# Recognition of a Bacillaceae glycosyl transferase by a minibinder

A tryptophan, with its broad, flat indole ring, was the landmark of the site examined here on a family 1 glycosyl transferase from Bacillaceae. It projected from a helix, and the rest of the site combined further helical surface with loops rich in glycine and serine. An 82-residue minibinder was varied against this surface, each mutant being made from the best design so far, called the template, and compared with it. All the structures and binding effects described below were inferred by computation, and none was observed in an experiment.

Target sequence: MKVLFVYYLPSGGVETLNRQRCKALKEAGIFCELLYMQQGTGYHNICDIPVYVTNDNQEIKLLLEKQNYSAVMICSDHLFLKRIRELGYSGPLLYEIQGLGTEKEARNWMVSAQPFIQTYANAVFYPRTSHLEQLCQTFIPNVKSYSFHNCFDTDHFHYVTSTFHAKNPIIGWVGRLEPNKNWYGFLQLVNMILSKNSNINVWMFQDATLASESEKTKFQQFIQQHHLEEIVTVHSNIPHQEMAIYYSIIADSGGFLCATSQVEGFGYAVVEAMSCQCPVVSTDSDGIRSFLTHNETGKIINIDDLDKATSECLEVFNNAEMKNQLVKQANKKIKSTLDPKKYNENFTKMLKQISQKS

Starting binder sequence: GIDDEDELEEFFEEMKEIFFEQSKDFGDKVQEILERAEDNGGKMTEEDRELYEKYESRYEEVKNLFFQFLAENFDDYDLFDF

Predicted structure:
Amino acid sequence: MKVLFVYYLPSGGVETLNRQRCKALKEAGIFCELLYMQQGTGYHNICDIPVYVTNDNQEIKLLLEKQNYSAVMICSDHLFLKRIRELGYSGPLLYEIQGLGTEKEARNWMVSAQPFIQTYANAVFYPRTSHLEQLCQTFIPNVKSYSFHNCFDTDHFHYVTSTFHAKNPIIGWVGRLEPNKNWYGFLQLVNMILSKNSNINVWMFQDATLASESEKTKFQQFIQQHHLEEIVTVHSNIPHQEMAIYYSIIADSGGFLCATSQVEGFGYAVVEAMSCQCPVVSTDSDGIRSFLTHNETGKIINIDDLDKATSECLEVFNNAEMKNQLVKQANKKIKSTLDPKKYNENFTKMLKQISQKS
Amino acid sequence: GIDDEDELEEFFEEMKEIFFEQSKDFGDKVQEILERAEDNGGKMTEEDRELYEKYESRYEEVKNLFFQFLAENFDDYDLFDF
């Protein structure tokens, strides 16, 4: 069985999901290929998966004729649903929703997507969240839908021992220097923690070089103004496959990963840390609620309440029994929710049902 | 072209807003056409078919320009914060 995943460009969370699910599905006997219409920086991460980068109708038509796909999954690009039918693809066709921005943005997107999904797709599928379920019920209630959690590589992201011995607890942060990732709120929280506990270090992992010079300047000014040069270490462009080691070192240091994004679809950094037995302190976002429950699998904070957020962070440092329970329950939750084998079962069941109806 | 990074970020947000607005505008116009077709026994007129194709082509152009701009100017952007 051979399938095609289609998206705009190899970037962000969809690129990460595609690499992980293609690896997992191969173990279930499903061979995956990728079609991106534009180049993107995540292309360099793709290994051992056939990938095509083209927006040319003739090239796509030849690909479809040559490969004889058992199914095609199109993420977000509803115009491609019509386009691929016009290029001669008559097989099972699914529309994938991985998040469509804010609730307002998603509603507006679905106004455009609805006629294309209803006319050209055999089904929709999306990660198991109430927001996306309500969206589909509102706009496409008569389209067959499948809801199951995204694939995550639990075999790669697990605790690993290292010889590194941190002198102080380490607070980790992963993201770009942009307002949505809220590095400013994070560093304000760091200052509050330092006022209560002077023996921490901070590791900031920048996932990309995309930041305005204005944001870079504000960041450097904050570091200098608050004397954080010896506290904060910036790790740039760490290979994704090496992050399990860094999360494990953070865990061993007695620290935690701190996530401060205002909007997060899946939250790969949070999930990766949880899989590595690293405690997580995170702001509340729609995507992380599937696996992060306050005082059960991690800490949920409000960055606008720095006093309370600081108290939650200090509890992770000062209450080893709670920290150990959070880590244990988080790891259990990730394995029960995001196990590649469960993804493979759900995906295979979906494909069998769609193939029987076509 | 915009060379100032603050101006580039502001321009990007404007392009993103235009892209999402064009998505909605296209959907609204297609809905009007499909409603007319339903009122006409499920048959789209030749005028509405041509209008549909015009709206679709314009939206596809906006989409392609937006993603080309994104690919040329940004290293790792997640449009939907997935």
């Amino acid at each position: 069985m051979k399938v095609l995943f289609v998206y705009y460009l190899p970037s962000g969370g969809v690129e990460t999901l595609n690499r992980q699910r293609c690896k997992a599905l191969k173990e279930a006997g499903i061979f995956c290929e990728l079609l991106y219409m534009q180049q993107g920086t995540g292309y360099h991460n793709i290994c051992d998966i056939p990938v095509y980068v083209t927006n040319d109708n003739q090239e796509i038509k030849l690909l479809l004729e040559k490969q004889n796909y058992s199914a095609v999954m199109i993420c977000s690009d509803h115009l491609f649903l019509k386009r691929i039918r016009e290029l001669g693809y008559s097989g099972p066709l699914l529309y994938e929703i991985q998040g469509l921005g804010t609730e307002k943005e998603a509603r507006n997107w679905m106004v455009s997507a609805q006629p294309f999904i209803q006319t050209y797709a055999n089904a929709v599928f999306y990660p198991r969240t109430s927001h996306l379920e309500q969206l589909c019920q509102t706009f496409i209630p008569n389209v067959k839908s499948y809801s199951f959690h995204n694939c995550f590589d639990t075999d790669h992201f697990h605790y690993v021992t290292s010889t590194f011995h941190a002198k102080n607890p380490i607070i980790g942060w992963v993201g770009r220097l942009e307002p949505n990732k809220n590095w400013y709120g994070f560093l304000q929280l760091v200052n509050m923690i330092l006022s209560k506990n002077s023996n921490i270090n901070v590791w900031m992992f920048q996932d990309a070089t995309l930041a305005s010079e204005s944001e870079k300047t504000k960041f450097q000014q904050f570091i200098q103004q608050h004397h954080l040069e010896e506290i904060v270490t910036v790790h740039s462009n760490i290979p994704h496959q090496e992050m399990a080691i860094y999360y494990s070192i953070i865990a061993d240091s007695g620290g935690f990963l701190c996530a401060t994004s205002q909007v997060e679809g899946f939250g790969y950094a949070v999930v990766e840390a949880m899989s590595c037995q690293c405690p997580v302190v995170s702001t509340d976002s729609d995507g992380i609620r599937s696996f992060l429950t306050h005082n059960e699998t991690g800490k949920i904070i409000n960055i606008d309440d720095l006093d309370k957020a600081t108290s939650e962070c200090l509890e992770v440092f000062n209450n080893a029994e709670m920290k150990n329970q959070l880590v244990k329950q988080a790891n259990k939750k990730i394995k029960s929710t995001l196990d590649p084998k469960k993804y493979n079962e759900n995906f295979t069941k979906m494909l069998k049902q769609i193939s029987q109806k076509s | 072209g915009i060379d100032d990074e603050d101006e580039l970020e502001e321009f990007f947000e404007e392009m993103k807003e235009i892209f999402f607005e064009q998505s909605k505008d296209f959907g609204d116009k297609v809905q009007e056409i499909l409603e007319r077709a339903e009122d006409n026994g499920g048959k789209m007129t030749e005028e509405d078919r041509e209008l549909y194709e015009k709206y679709e082509s314009r939206y596809e152009e906006v989409k392609n320009l937006f993603f080309q701009f994104l690919a040329e100017n940004f290293d790792d952007y997640d449009l939907f914060d997935f």

In the starting model, that tryptophan, target W109, met F19, F20 and S23 of the binder's first helix and F80 of its C-terminal tail. The binder's second helix ran past target L79, K82 and Y8, while its acidic tail extended among the target's loops.

## The tip of the tail and the face of the first helix

In a word, the prediction for F82Q was better. The phenylalanine at the binder's C-terminus had rested against target G13, V14, L17, Q98, N150 and Y268, whereas the glutamine only grazed target Q98, N150 and E264 to F266. Elsewhere, binder F80 gained packing against target Y7 and Y8, and the backbone of binder S23 lost a hydrogen bond to target S112. The thinner contacts at position 82 did not explain the gain, though releasing the terminal ring may have let the tail settle more favorably. This mutant became the template.

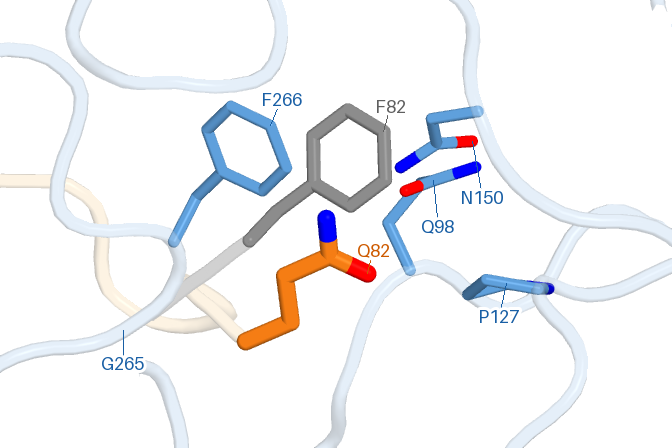
F82Q near target Q98, N150, G265 and F266, with the old binder laid onto the new pose, the old side chain in gray, the new one in orange and target residues in blue. The close-ups each come from a single predicted structure, whose polar contacts are dashed; the text goes by what most predictions agree on, which may be fewer bonds.

If tested, F20K was expected to come out far behind the template. In the first helix, binder F20 had lain against target E105 and W109, and with lysine there the binder could not be placed reliably. A positive charge might have seemed a good partner for the glutamate, but a flexible chain was probably a poor substitute for a ring beside the indole. F20 was kept.

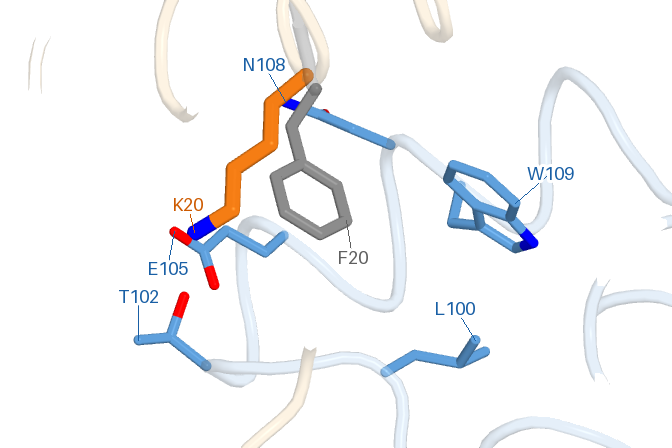
F20K, laid onto the earlier design's pose, beside target E105, N108 and W109.

The upshot for D81K was weaker predicted binding. This aspartate in the binder's tail had brushed target G13, Q98 and G265, and the lysine made equally faint contact with target E264 and G265. The backbone of binder F67 gained a hydrogen bond to target Q38, but binder F80 lost its packing against target Y7. Reversing the charge may have disturbed the seating of the neighboring ring, and the change was dropped.

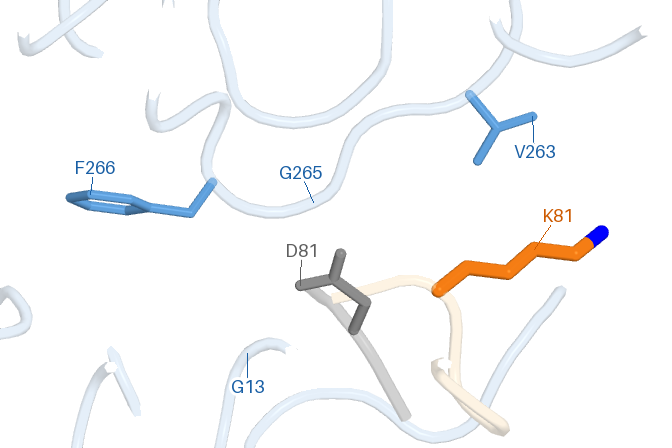
D81K with target G13, V263, G265 and F266.

Modeling suggested that, upon F26V, the binder lost a great deal of affinity. F26, on its first helix, had nestled against the nonpolar side chains of target L79 and F116, and the mutant yielded no dependable arrangement of the complex. Valine is also nonpolar, but it is shorter and less suited to a helix, and either property could have contributed. The template stood.

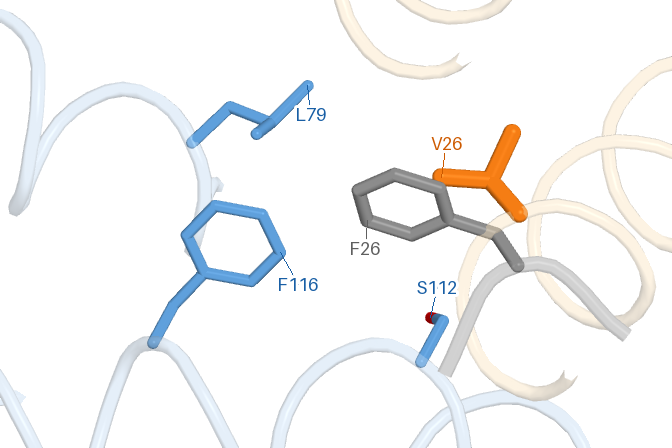
F26V with target L79, S112 and F116.

## The N-terminal edge

The short version for I2T was likely worse binding. In the binder's N-terminal loop, the isoleucine had made no lasting contact with the target, while the threonine leaned on target S214. The backbone of binder S23 also regained its hydrogen bond to target S112, and binder Y52 packed against target K82. These added contacts did not account for the decline, and I2 was retained.

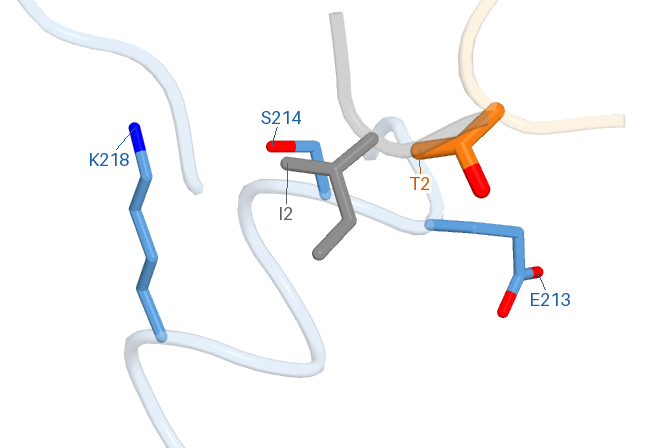
I2T with target E213, S214 and K218.

## The helical surface around target W109 and F116

With F20N in place, the binder was predicted to hold the target less well. The ring at position 20 had covered target E105 and W109. The asparagine instead packed against target E105 and N108, hydrogen-bonding to the backbone of the former and to the latter as well. Binder Y59 gained contact with target H78, but binder K24, L34 and F80 lost their packing against target V111, P115 and Y7, respectively. Polar groups must shed water to pair up, and the new bonds apparently failed to repay the loss of a ring against the tryptophan. The change was not kept.

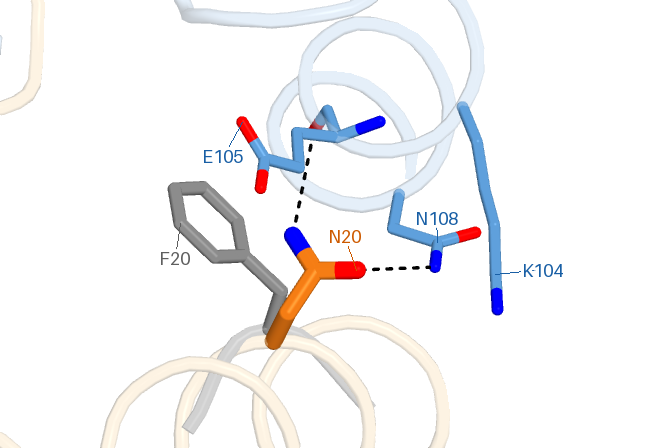
F20N near target K104, E105 and N108, with the old binder laid onto the new pose.

Summed up in a word, the forecast for F26H was worse. Histidine preserved the phenylalanine's contact with target F116 and added a hydrogen bond to target S112, but no longer packed against target L79. Binder D6 and the backbone of binder S23 gained hydrogen bonds to target S212 and S112, respectively, and binder Y52 met target K82, while binder F80 parted from target Y8. A flat ring seemed to serve better than valine had, although this smaller, more polar one still fell short of phenylalanine, which stayed.

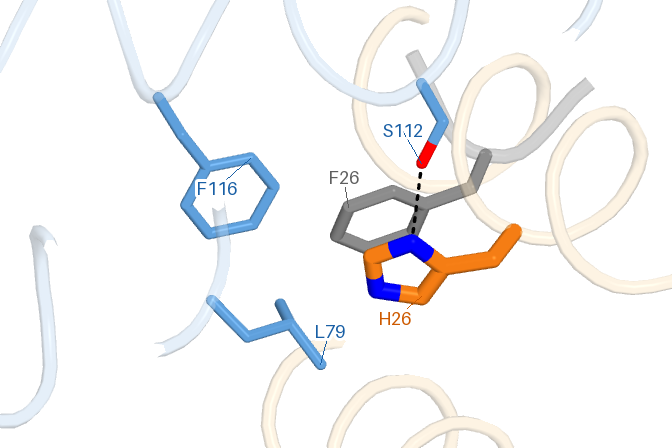
F26H with target L79, S112 and F116.

Put to a test, F20R was expected to trail the template by a wide margin. No trustworthy pose emerged to show what replaced the packing of binder F20 against target E105 and W109. Arginine can stack on tryptophan and pair with glutamate, yet neither possibility rescued this mutant. Taken with lysine and asparagine, it suggested that the position needed a large nonpolar surface and tolerated positive charge especially poorly.

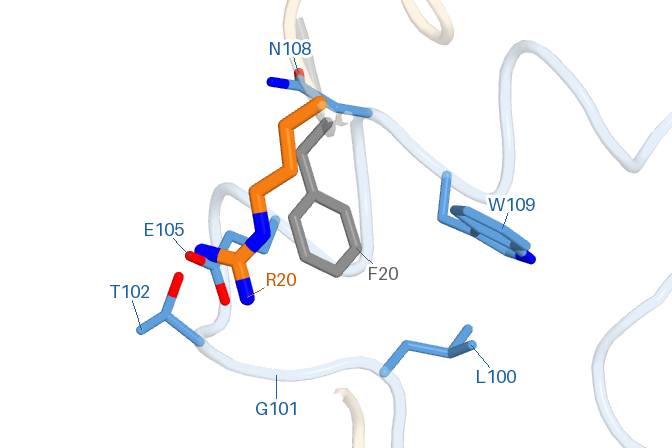
F20R, laid onto the earlier design's pose, beside target T102, E105, N108 and W109.

For F26I, the result came down to much weaker predicted binding. The template's ring had reached target L79 and F116, whereas the isoleucine mutant had no convincing placement on the target. Both β-branched replacements had now fared worse than histidine, implying that ring shape, or the cost of branching within a helix, mattered more here than hydrophobicity alone. The template still carried only F82Q.

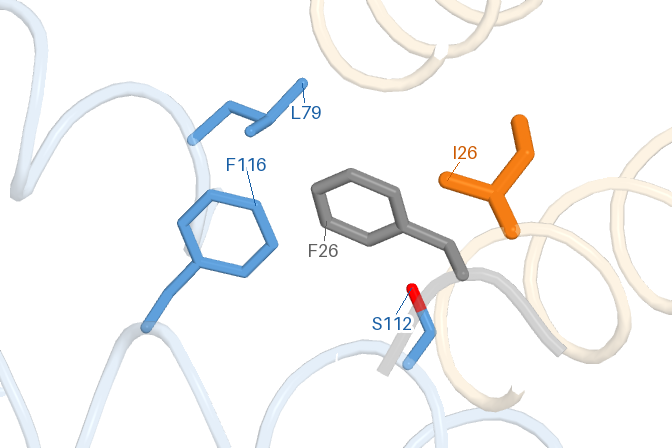
F26I with target L79, S112 and F116.

Modeling indicated that the binder gained affinity upon Y59F. In its second helix, the tyrosine had packed against target L79, and the phenylalanine kept that contact while also reaching target W109. Binder S23 gained a hydrogen bond to the backbone of target N108. A hydroxyl is costly to bury without a partner, so removing it plausibly let the ring sit more comfortably by the leucine and the indole. Y59F joined F82Q in the template.

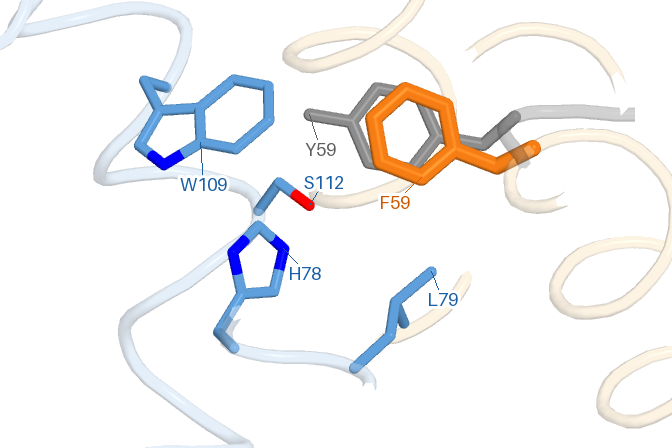
Y59F with target H78, L79, W109 and S112.

In brief, K24G was predicted to bind far worse. The lysine, on the binder's first helix, had lain along target N108 and V111, which glycine scarcely reached, and binder S23 lost its bond to the backbone of target N108. Binder E5 gained packing against target L210 and a salt bridge to target K216, but also approached the like charge of target E213. Glycine probably both removed useful packing and loosened the helix, effects that this mutant could not separate. K24 was retained.

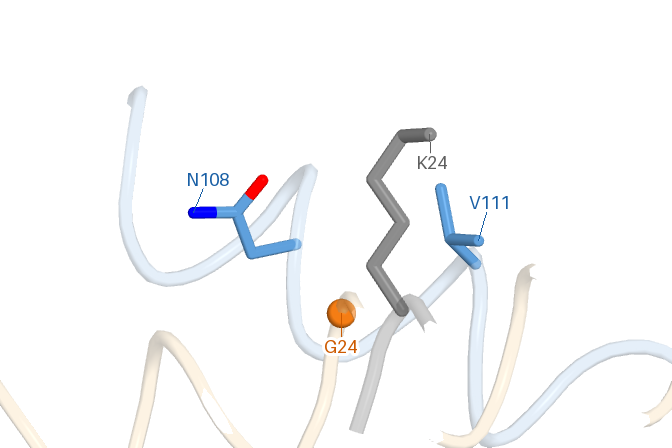
K24G with target N108 and V111.

## The body of the tail and the rim of the interface

With F80Q in place, the modeled binder plausibly bound less tightly. F80, in the tail, had fitted among target Y8, S76, G99, L100 and W109, with a backbone-to-backbone hydrogen bond to G99. The glutamine lay instead against target G13, V14 and Q98 and bonded to the backbone of V14. Binder D75 gained hydrogen bonds to target S11 and T41, while binder D76 lost its bond to the backbone of target G12. These rearrangements apparently could not make up for withdrawing a ring from a largely nonpolar pocket, so F80 stayed.

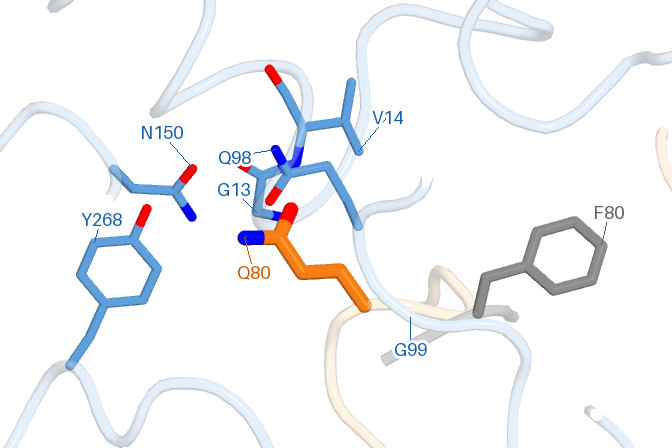
F80Q near target G13, V14, Q98 and G99, with the old binder laid onto the new pose.

The one-word prediction for D6N was neutral. Near the start of the binder's first helix, the aspartate had skimmed target S214, and the asparagine rested against target S212. Neither the charge nor this shift in contact seemed to matter much, and the template was left as it was.

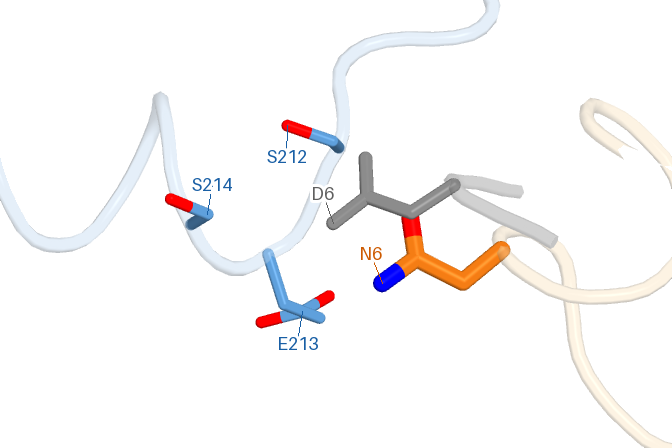
D6N with target S212, E213 and S214.

If tested, D75P was expected to come out far ahead of the template. The aspartate in the binder's tail had packed against target T41, whereas the proline made only glancing contact with target L9, Q38 and Q39. Farther away, binder S23 gained a hydrogen bond to target S112, binder F26 packed against the same serine, and binder E56 met target F116. In exchange, binder F26 and K63 lost their packing against target L79 and Y8, respectively, and binder D76 lost its bond to the backbone of target G12.

The proline's own contacts did not explain so large a gain. Because proline restricts the backbone, it may have predisposed the tail to a favorable path, and removing a charge from a very acidic segment may also have helped. D75P was carried forward.

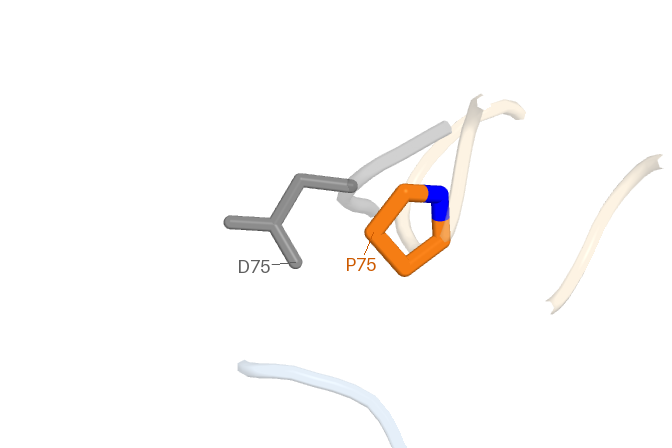
D75P, with the old binder laid onto the new pose and no target residue close enough to be drawn.

For E5N, the upshot was predicted binding about equal to the template's. The glutamate, early in the binder's first helix, had only brushed target S212, and the asparagine had no persistent partner. There was apparently little to lose at this edge, and the change was not adopted.

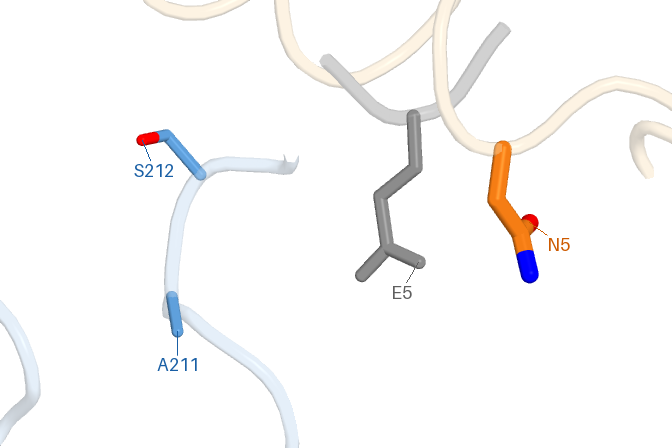
E5N with target A211 and S212.

Modeling suggested that, upon Q68K, the binder retained about the same affinity. Neither glutamine nor lysine at this position in its second helix made steady contact with the target, so the added charge presumably had nothing to act on. The template was unchanged.

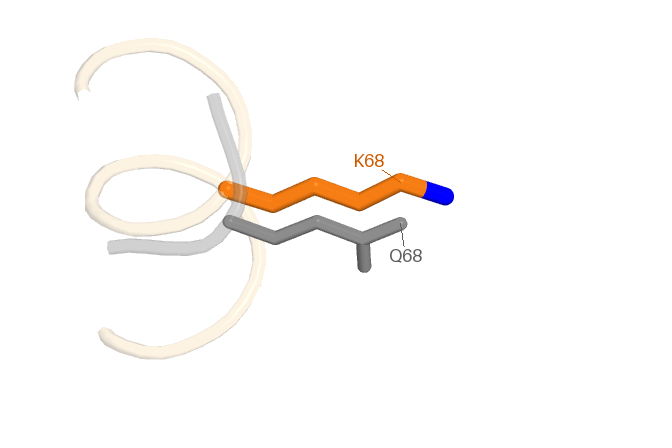
Q68K, with no target residue close enough to be drawn.

## The interface as a whole

The best design combined Y59F, D75P and F82Q, and was predicted to bind far better than the starting binder, with a confidently modeled interface.

Final binder sequence: GIDDEDELEEFFEEMKEIFFEQSKDFGDKVQEILERAEDNGGKMTEEDRELYEKYESRFEEVKNLFFQFLAENFPDYDLFDQ

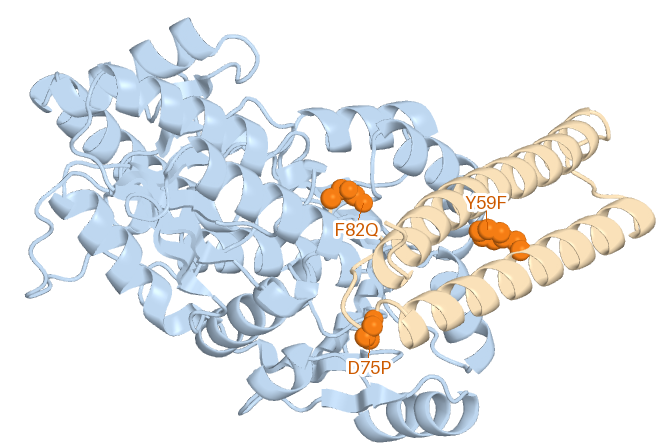
The whole final complex, with the target in pale blue, the binder in pale orange and the side chains changed by Y59F, D75P and F82Q as orange spheres.

The predictions favored nonpolar aromatic rings gathered around target W109. Phenylalanine was preferred at binder position 20 over polar or positive residues, at 59 over tyrosine, and at 80 over glutamine. At binder position 26, facing target F116, it was preferred over histidine and strongly over β-branched residues. Position 24 favored lysine, lying along target N108 and V111, over glycine. Around this core, binder K16, E21, E56 and K63 formed modeled salt bridges with target E105, K104, K82 and D77, respectively, although no mutant probed their worth.

In the binder's tail, the predictions favored proline at 75, aspartate over lysine at 81, and glutamine over a bulky ring at 82. Isoleucine was preferred to threonine at binder position 2, while positions 5, 6 and 68 were indifferent to the changes tried. Above all, the predictions argued against positive charge at binder position 20, glycine at 24 and β-branching at 26, and against giving up a core phenylalanine in return for hydrogen bonds.